# Interface mutations in a minibinder against Peptidase E

The starting design was a 66-residue minibinder, modelled with its first helix and first strand against strands and neighbouring loops of Peptidase E from Nonlabens.

Target sequence: MKYLILIVTSSLMLFTLSRKHTKQNDHKYYLSVSNVAYKQRASALQMTSRFFIDDMEDALQDRFGKEVKLDGIKDLKTVNFYLEKYFQSKIEATVDGKELTVNVLGAEFIDDQIVLYIELPVTKMPETIKMKFTALFEVFDDQKNMVHYKINDKRKSMVMTKERPQETLTFS

Starting design: MTYREAYPLAFEKLAELGVEYILNLNVKKQPDGTTVAEALGKNEDGELKVIIRKFKDEITIESEQN

Co-folded model of the target and the binder:
């Protein structure tokens, strides 16, 4: 009986330590999901990026000032201006050795998400894409930026973090 | 149900199925007040869909392999 009590006590201690070490119930998810496709008729990569509204507001406030608000949109032109400046500084995309222009076409608010519509002009089907996508890394150390590509009938994905902010993929 | 509520549930279900990330997540409200979240993932067998339904306090989670 004493031996069983010691084993149970040790299991309880391990359970307690595991529970404190596991942050899943206390952990807010910091992530974005982007989808990129080559659109031949547009001569561009078209990118749709989804962020939580409050996380994006935190990043825009950090960079442009506390007066920037997303949850009571009264001036879409002002919001689109901040989004364009922000994403132009946070996306560095190179296709076949050529750096692409980043055009934020607009944004849409869907429930608690902001959806950005982004276009990157290219002259032909990309063979190699180097993407650096650092949005929100300056405000959230645990941010993950997931990017999913559909190019040349190939589907490939990358997950960028503050520790690994860029990756190169081939689609030839 | 909000996207912030849906993502952890979808991630947990996809992780059980061996999927590390979400390709897409869509949340819609049905006419009867049910909210439905559909998450898309992919494993070695093809595309996966996780469907989360919330009505009042009741949540159901199911998956479909395509």
């Amino acid at each position: 009986m004493k031996y069983l009590i010691l084993i149970v006590t040790s299991s309880l201690m391990l359970f307690t330590l595991s529970r404190k070490h596991t942050k899943q119930n206390d952990h807010k998810y910091y992530l974005s999901v982007s989808n990129v496709a080559y659109k031949q008729r547009a001569s561009a990569l078209q990118m749709t990026s989804r962020f939580f509204i409050d996380d994006m507001e935190d990043a825009l406030q950090d960079r442009f000032g506390k007066e920037v608000k997303l949850d009571g949109i009264k001036d879409l032109k002002t919001v689109n201006f901040y989004l364009e400046k922000y994403f132009q500084s946070k996306i560095e995309a190179t296709v076949d050795g050529k750096e692409l222009t980043v055009n934020v076409l607009g944004a849409e608010f869907i429930d608690d998400q902001i959806v950005l519509y982004i276009e990157l002009p290219v002259t032909k089907m990309p063979e190699t894409i180097k993407m650096k996508f650092t949005a929100l890394f300056e405000v959230f150390d645990d941010q993950k930026n997931m990017v999913h590509y559909k190019i040349n009938d190939k589907r490939k994905s990358m997950v960028m973090t503050k520790e690994r902010p860029q990756e190169t993929l081939t689609f030839s | 149900m909000t996207y912030r509520e849906a993502y952890p549930l979808a991630f947990e279900k996809l992780a059980e199925l061996g999927v590390e990330y979400i390709l897409n997540l869509n949340v819609k409200k049905q006419p009867d007040g049910t909210t439905v979240a559909e998450a898309l993932g992919k494993n070695e067998d093809g595309e996966l869909k996780v469907i989360i339904r919330k009505f009042k306090d009741e949540i159901t989670i199911e998956s479909e392999q395509n």

On the binder's helix, Arg4 formed salt bridges with target Asp54 and Asp55, Tyr3 lay against target Asp111, Asp112 and Gln113, and Tyr7, Pro8 and Phe11 covered a largely hydrophobic target patch (Tyr29, Leu31, Val33, Phe52 and Met146). On its strand, Tyr21, Ile22 and Leu23 gathered around target His148. All structures and outcomes here came from prediction, and none was measured. Every mutation was made in the binder, on the current lead.

## Leucine in place of Tyr3, isoleucine in place of Pro8, methionine in place of Phe11

Predicted binding by this variant trailed that of the starting design. The mutations removed two aromatic rings and changed both residues that had rested on target Tyr29. The variant could not be placed reliably, so its contacts were unknown.

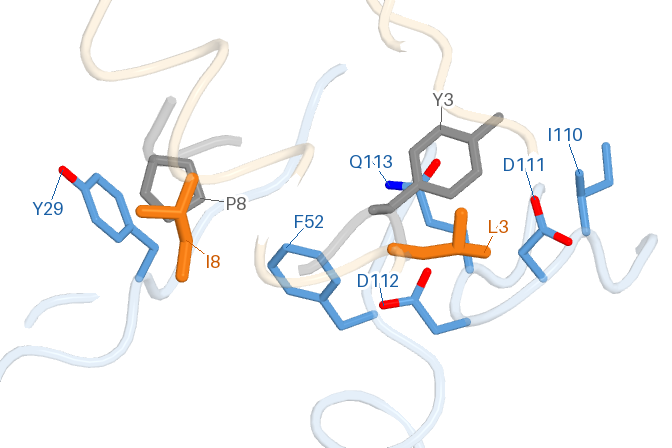
Leucine in place of Tyr3 and isoleucine in place of Pro8, overlaid on the earlier pose near target Tyr29 and Asp112, with old side chains gray, new ones orange and target residues blue. In every panel, a dashed line is a polar contact in that particular model; the text goes by what most predictions agree on, which may be fewer bonds.

## Valine in place of Tyr3 and Leu23, isoleucine in place of Pro8

With these mutations present, the binder's modelled hold loosened. No dependable pose emerged, but the shorter valines may have reached less of target Asp111 to Gln113 and His148.

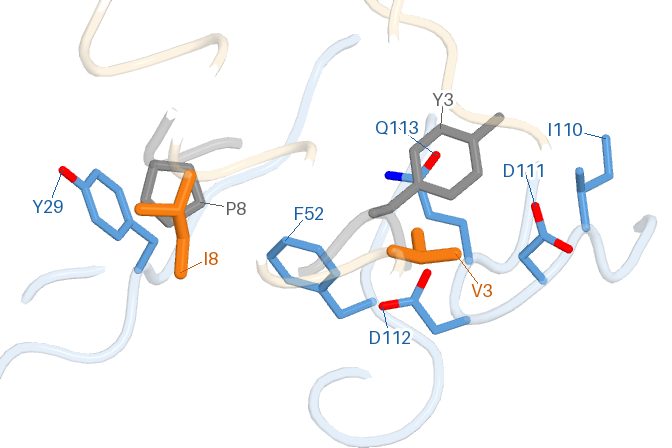
Binder Val3 and Ile8 overlaid on the earlier pose, near target Tyr29 and Asp112.

## Histidine in place of Tyr3, isoleucine in place of Arg4

In silico, this pair lowered affinity sharply. Isoleucine cannot reproduce arginine's salt bridges to target Asp54 and Asp55, a plausible cost, although the pose was uncertain and histidine may have contributed.

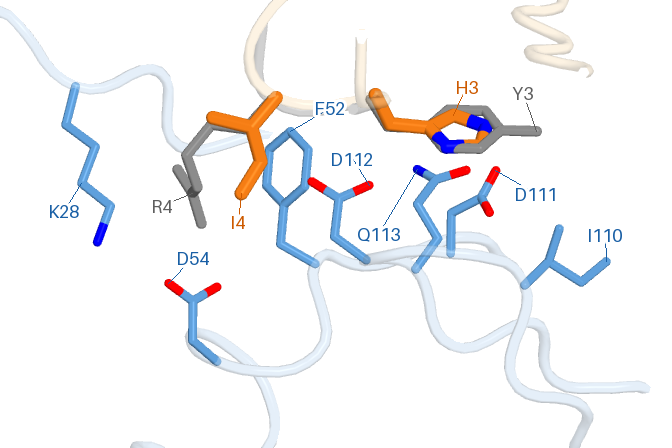
Binder His3 and Ile4 overlaid on the earlier pose, near target Asp54 and Asp112.

## Phenylalanine in place of Tyr3, arginine in place of Tyr7, leucine in place of Phe11

Computed binding resembled that of the starting design, which was retained. The pose differed, however: binder Phe3 lay against target Leu105, Gly106, Glu108 and Tyr117, while binder Arg7 and Leu11 made no lasting contact. The tie therefore did not show that the original patch tolerated losing its aromatic partners.

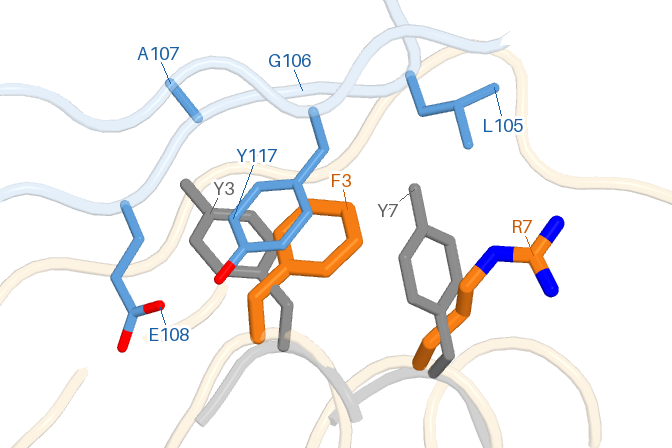
Binder Phe3 and Arg7 in the new pose, old binder overlaid, with target Leu105, Glu108 and Tyr117.

## Leucine in place of Arg4 and Tyr21, glutamine in place of Tyr7

Once these mutations were introduced, the predicted hold weakened greatly, with no trustworthy pose. The binder gave up its charge beside target Asp54 and Asp55 and its tyrosine rings against target Phe52 and His148; any of these losses could have mattered.

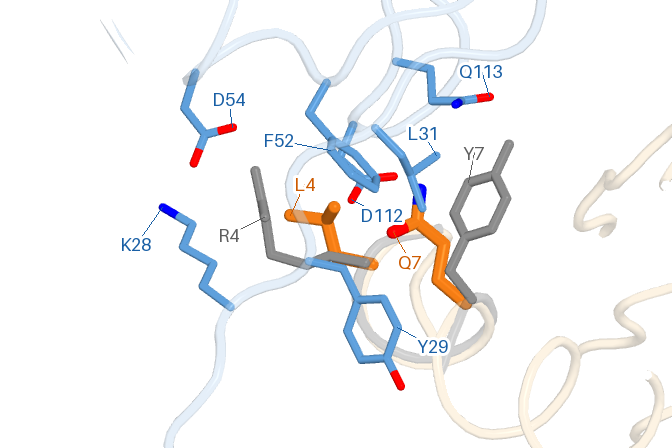
Binder Leu4 and Gln7 overlaid on the earlier pose, near target Phe52 and Asp54.

## Isoleucine in place of Tyr7, glutamate in place of Pro8, leucine in place of Ile22

These mutations reduced expected affinity. Binder Tyr7 had spanned target Leu31, Val33 and Phe52, which isoleucine might cover less fully, but the new contacts could not be established.

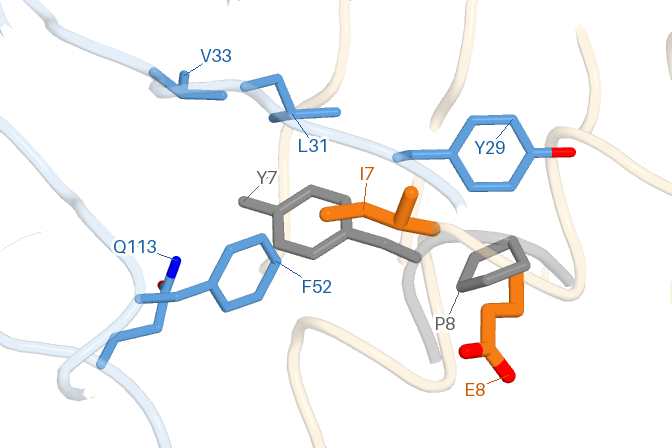
Binder Ile7 and Glu8 with target Tyr29, Leu31 and Phe52.

## Isoleucine in place of Arg4, valine in place of Pro8, serine in place of Asn24

Predicted binding fell short of the current lead's, and placement was uncertain. Binder Asn24 had only grazed target Arg50, making the loss of arginine's salt bridges a likelier cause than the serine.

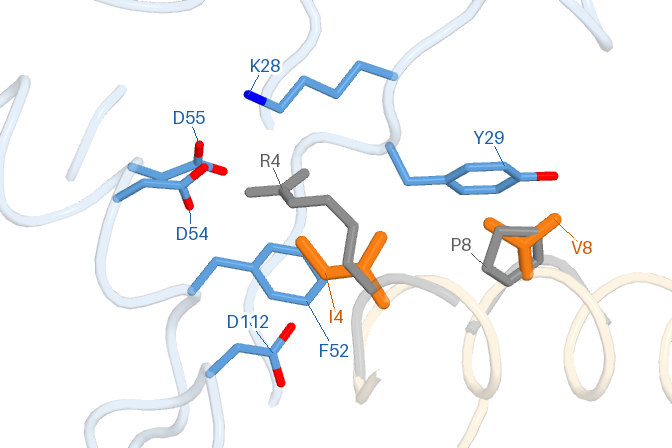
Binder Ile4 and Val8 overlaid on the earlier pose, near target Tyr29, Asp54 and Asp55.

## Phenylalanine in place of Tyr3, glutamate in place of Ala15, glutamine in place of Asn24

With this combination, the modelled hold slackened. Phenylalanine removed only a hydroxyl from the residue beside target Asp112, and the other positions had made little or no contact. Without a reliable pose, the decline went unexplained.

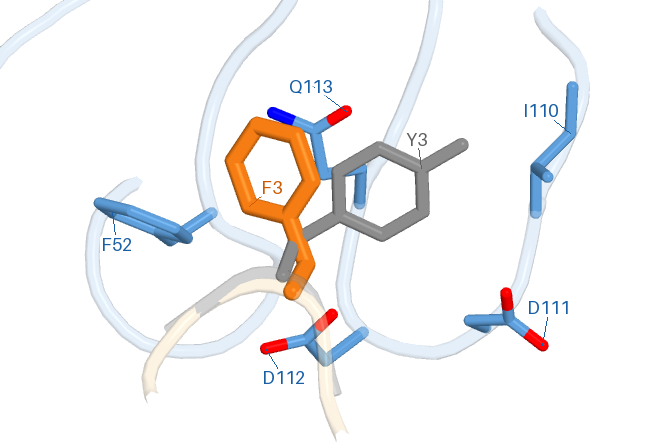
Binder Phe3 overlaid on the earlier pose, near target Asp111, Asp112 and Gln113.

## Alanine in place of Pro8, glutamate in place of Asn24

In silico, this pair lowered affinity, leaving the starting design as the current lead. Alanine may have offered target Tyr29 less surface than proline, though the variant's position was unresolved.

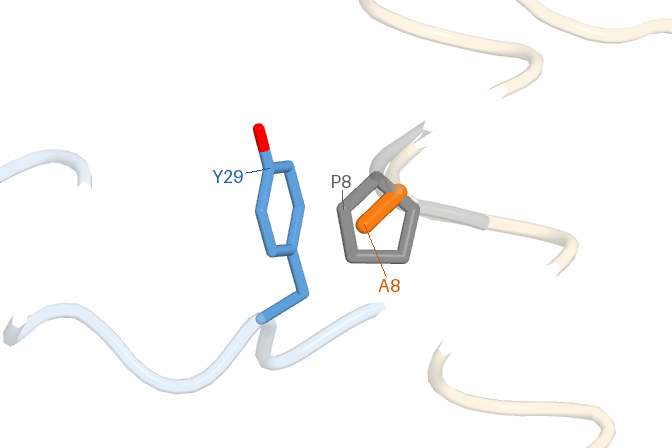
Binder Ala8 overlaid on the earlier pose, near target Tyr29.

## Isoleucine in place of Tyr3, histidine in place of Leu9, arginine in place of Lys29

Predicted binding surpassed that of the starting design, and all three mutations were carried forward. Binder Arg29 formed a salt bridge with target Asp111, where lysine had made no stable contact. Binder Ile3 still touched target Asp111 and Gln113, and its backbone hydrogen bond moved from target Asp112 to Asp111. Binder Thr2 gained a hydrogen bond to target Asp112, while binder His9 stayed unengaged. Better pairing with this acidic loop plausibly explained the gain.

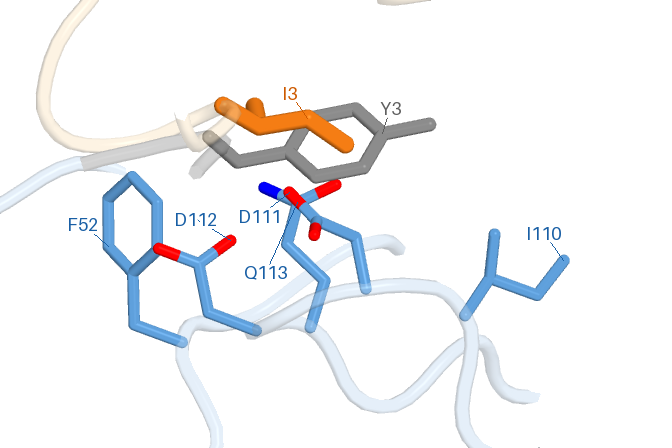
Isoleucine in place of Tyr3, with target Asp111, Asp112 and Gln113.

## Glutamate in place of Pro8, serine in place of Val27

With both mutations present, the computed hold tightened, and this variant became the current lead. In a shifted pose, binder Glu8 kept proline's contact with target Tyr29 and added hydrogen bonds to target His27 and the Lys28 backbone, which proline's side chain cannot make. Binder Ser27 merely brushed the target. The same glutamate had appeared in an earlier, weaker variant, suggesting that its value depended on the accompanying residues.

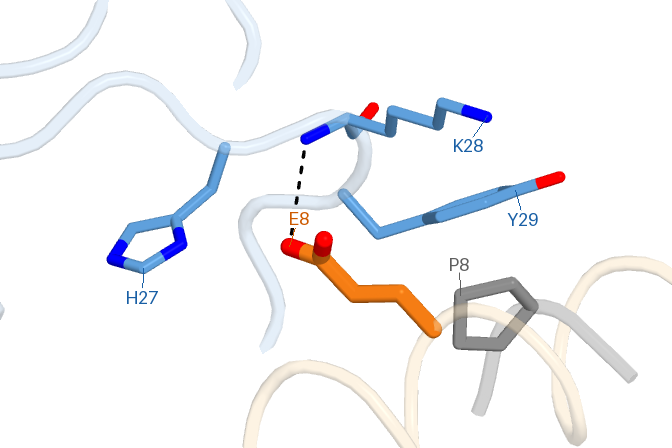
Glutamate in place of Pro8, with target His27, Lys28 and Tyr29.

## Leucine in place of Tyr21, glutamate in place of Asn24, isoleucine in place of Leu25

These mutations raised predicted affinity and were kept. Binder Ile25 packed against target Val33, Arg50, Phe52 and Gln113, whereas leucine had packed only against Val33, with a backbone hydrogen bond to Arg50. Binder Leu21 retained target His148 and Ser157 but lost Val159, and binder Glu24 remained peripheral. Broader packing at position 25 was a plausible contributor, though not tested alone.

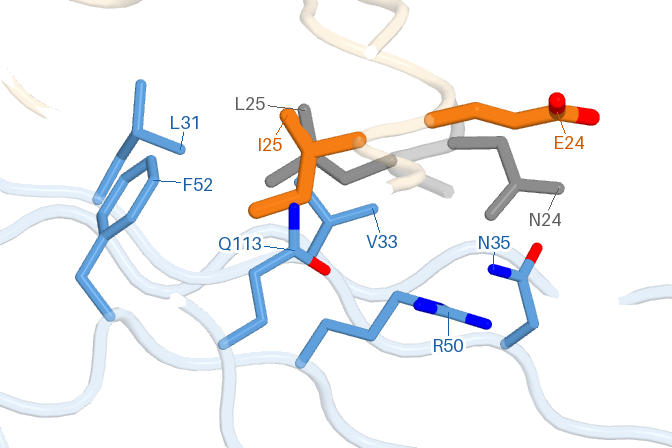
Binder Ile25 and Glu24 with target Val33, Arg50 and Phe52.

## Valine in place of Ile3, arginine in place of Glu20, leucine in place of Ile22

Modelled binding fell far behind the current lead's. The pose shifted, with binder Val3 still against the target's acidic loop and binder Arg20 unengaged. Binder Leu22 kept target Met146 but lost Val33 and the backbone hydrogen bond to His148, suggesting that isoleucine's branching had helped seat the strand.

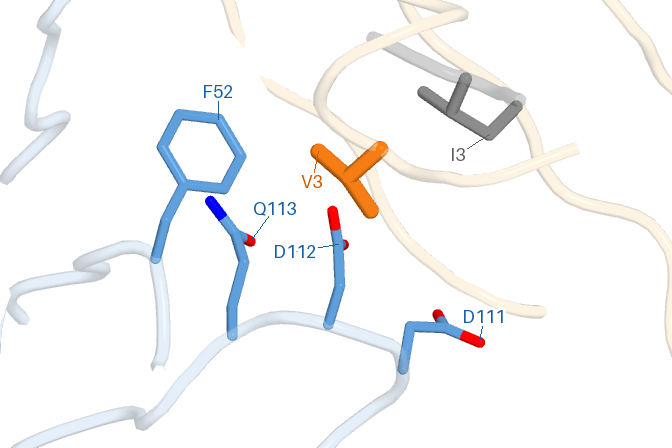
Binder Val3 in the new pose, old binder overlaid, near target Phe52 and Asp112.

## Tyrosine in place of Lys28, lysine in place of Glu47

With this pair, the expected hold loosened greatly. Binder Lys28 had grazed target Ile110, its replacement grazed target Arg50, and binder position 47 stayed unengaged. These contacts did not explain the drop, though the pose shifted and binder Tyr7 lost a hydrogen bond to target Gln113.

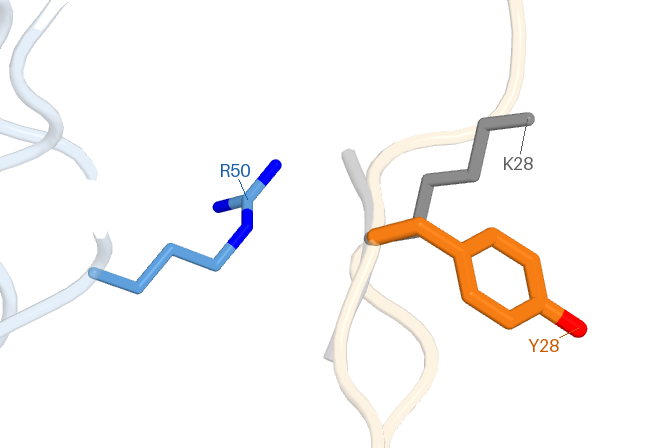
Binder Tyr28 in the new pose, old binder overlaid, near target Arg50.

## Leucine in place of Ile22, aspartate in place of Leu23, glutamate in place of Ile25

In silico, these mutations cut affinity steeply and left no credible pose. Acids replaced hydrophobic side chains that had lain against target His148, Val33 and Phe52, where burying charge was probably costly.

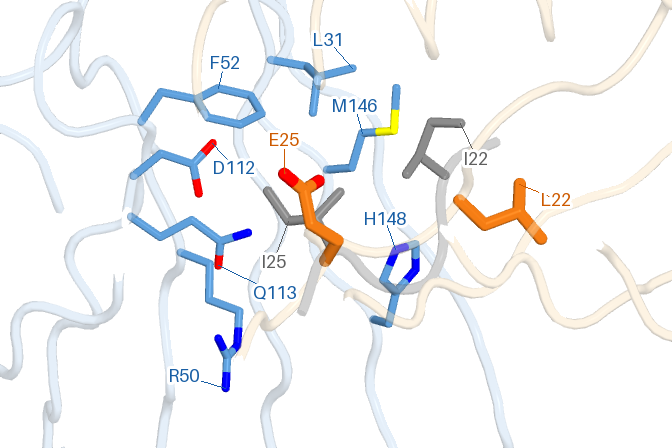
Binder Glu25 and Leu22 overlaid on the earlier pose, near target Phe52 and His148.

## Lysine in place of Ala15, tryptophan in place of Thr35, valine in place of Ala39

Predicted binding exceeded that of the current lead, which this variant replaced. Binder Trp35 hydrogen-bonded to target Asp111, as threonine had; binder Lys15 only skimmed target Tyr29, and binder Val39 made no lasting contact. These contacts left the gain unexplained. Elsewhere, binder Arg4 added a hydrogen bond to target His27, though other contacts were lost.

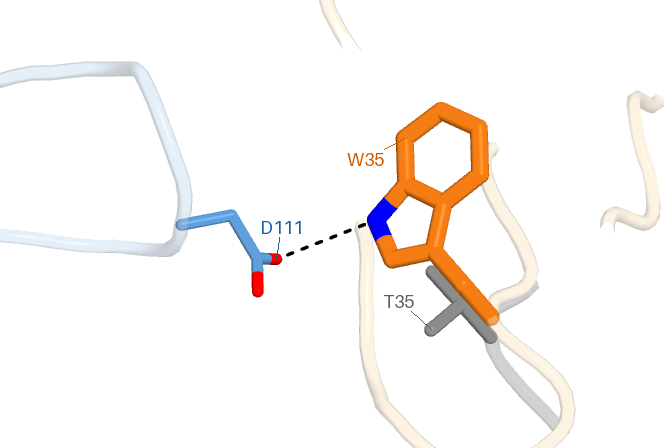
Binder Trp35 in the new pose, old binder overlaid, near target Asp111.

## Aspartate in place of Glu8 and Leu21, isoleucine in place of Glu64

With these mutations, the modelled hold weakened, and they were not kept. Binder Asp8 preserved glutamate's contacts and Ile64 stayed unengaged, but Asp21 lost leucine's packing against target His148. The pose also shifted, costing binder Arg4 its backbone hydrogen bond to target Asp112. Either loss may have contributed.

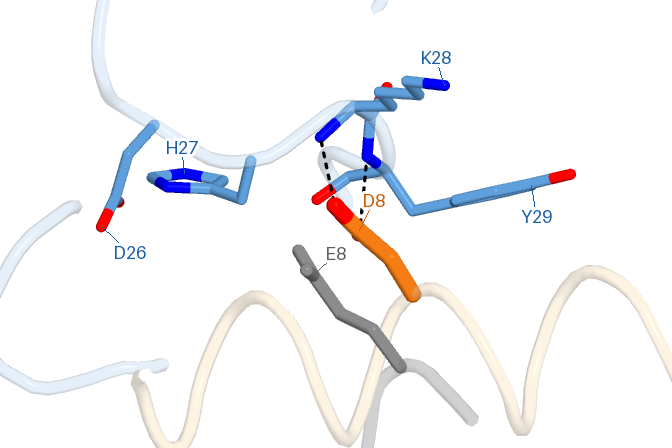
Aspartate in place of Glu8, with target His27, Lys28 and Tyr29.

## The final design and the target's preferences

The best design was the variant that added Lys15, Trp35 and Val39 to the inherited Ile3, Glu8, His9, Leu21, Glu24, Ile25, Ser27 and Arg29. Its interface was confidently modelled, and its predicted binding far surpassed the starting design's.

Final design: MTIREAYEHAFEKLKELGVELILEINSKRQPDGTWVAEVLGKNEDGELKVIIRKFKDEITIESEQN

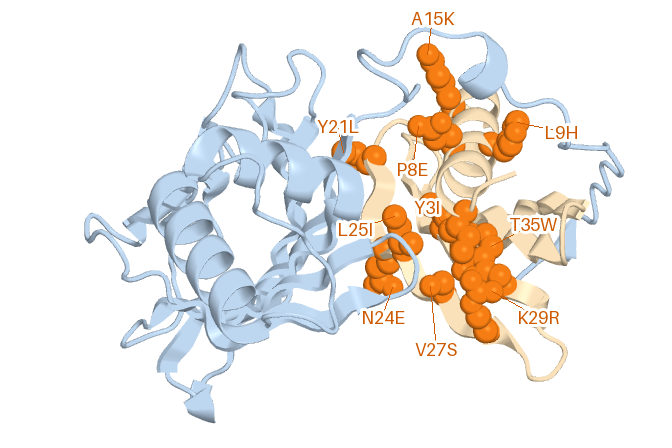
The final complex, with the target pale blue, the binder pale orange and side chains that differ from the start as orange spheres.

Because mutations came in groups, preferences at single positions remained inferences. On the binder's helix, the predictions favored arginine at position 4 for target Asp54 and Asp55, aromatic rings at 7 and 11 around target Phe52, and glutamate at 8 for the target's His27 to Tyr29 loop. Around target Asp111, they favored isoleucine at binder position 3, arginine at 29, and hydrogen-bond donors at 27 and 35. Along the binder's first strand, they favored leucine at 21 and 23 and isoleucine at 22 and 25, with backbone hydrogen bonds to target Asn35, Arg50 and His148. They disfavored variants with a hydrophobic residue in place of Arg4, leucine in place of Ile22, or acids at binder positions 21, 23 and 25.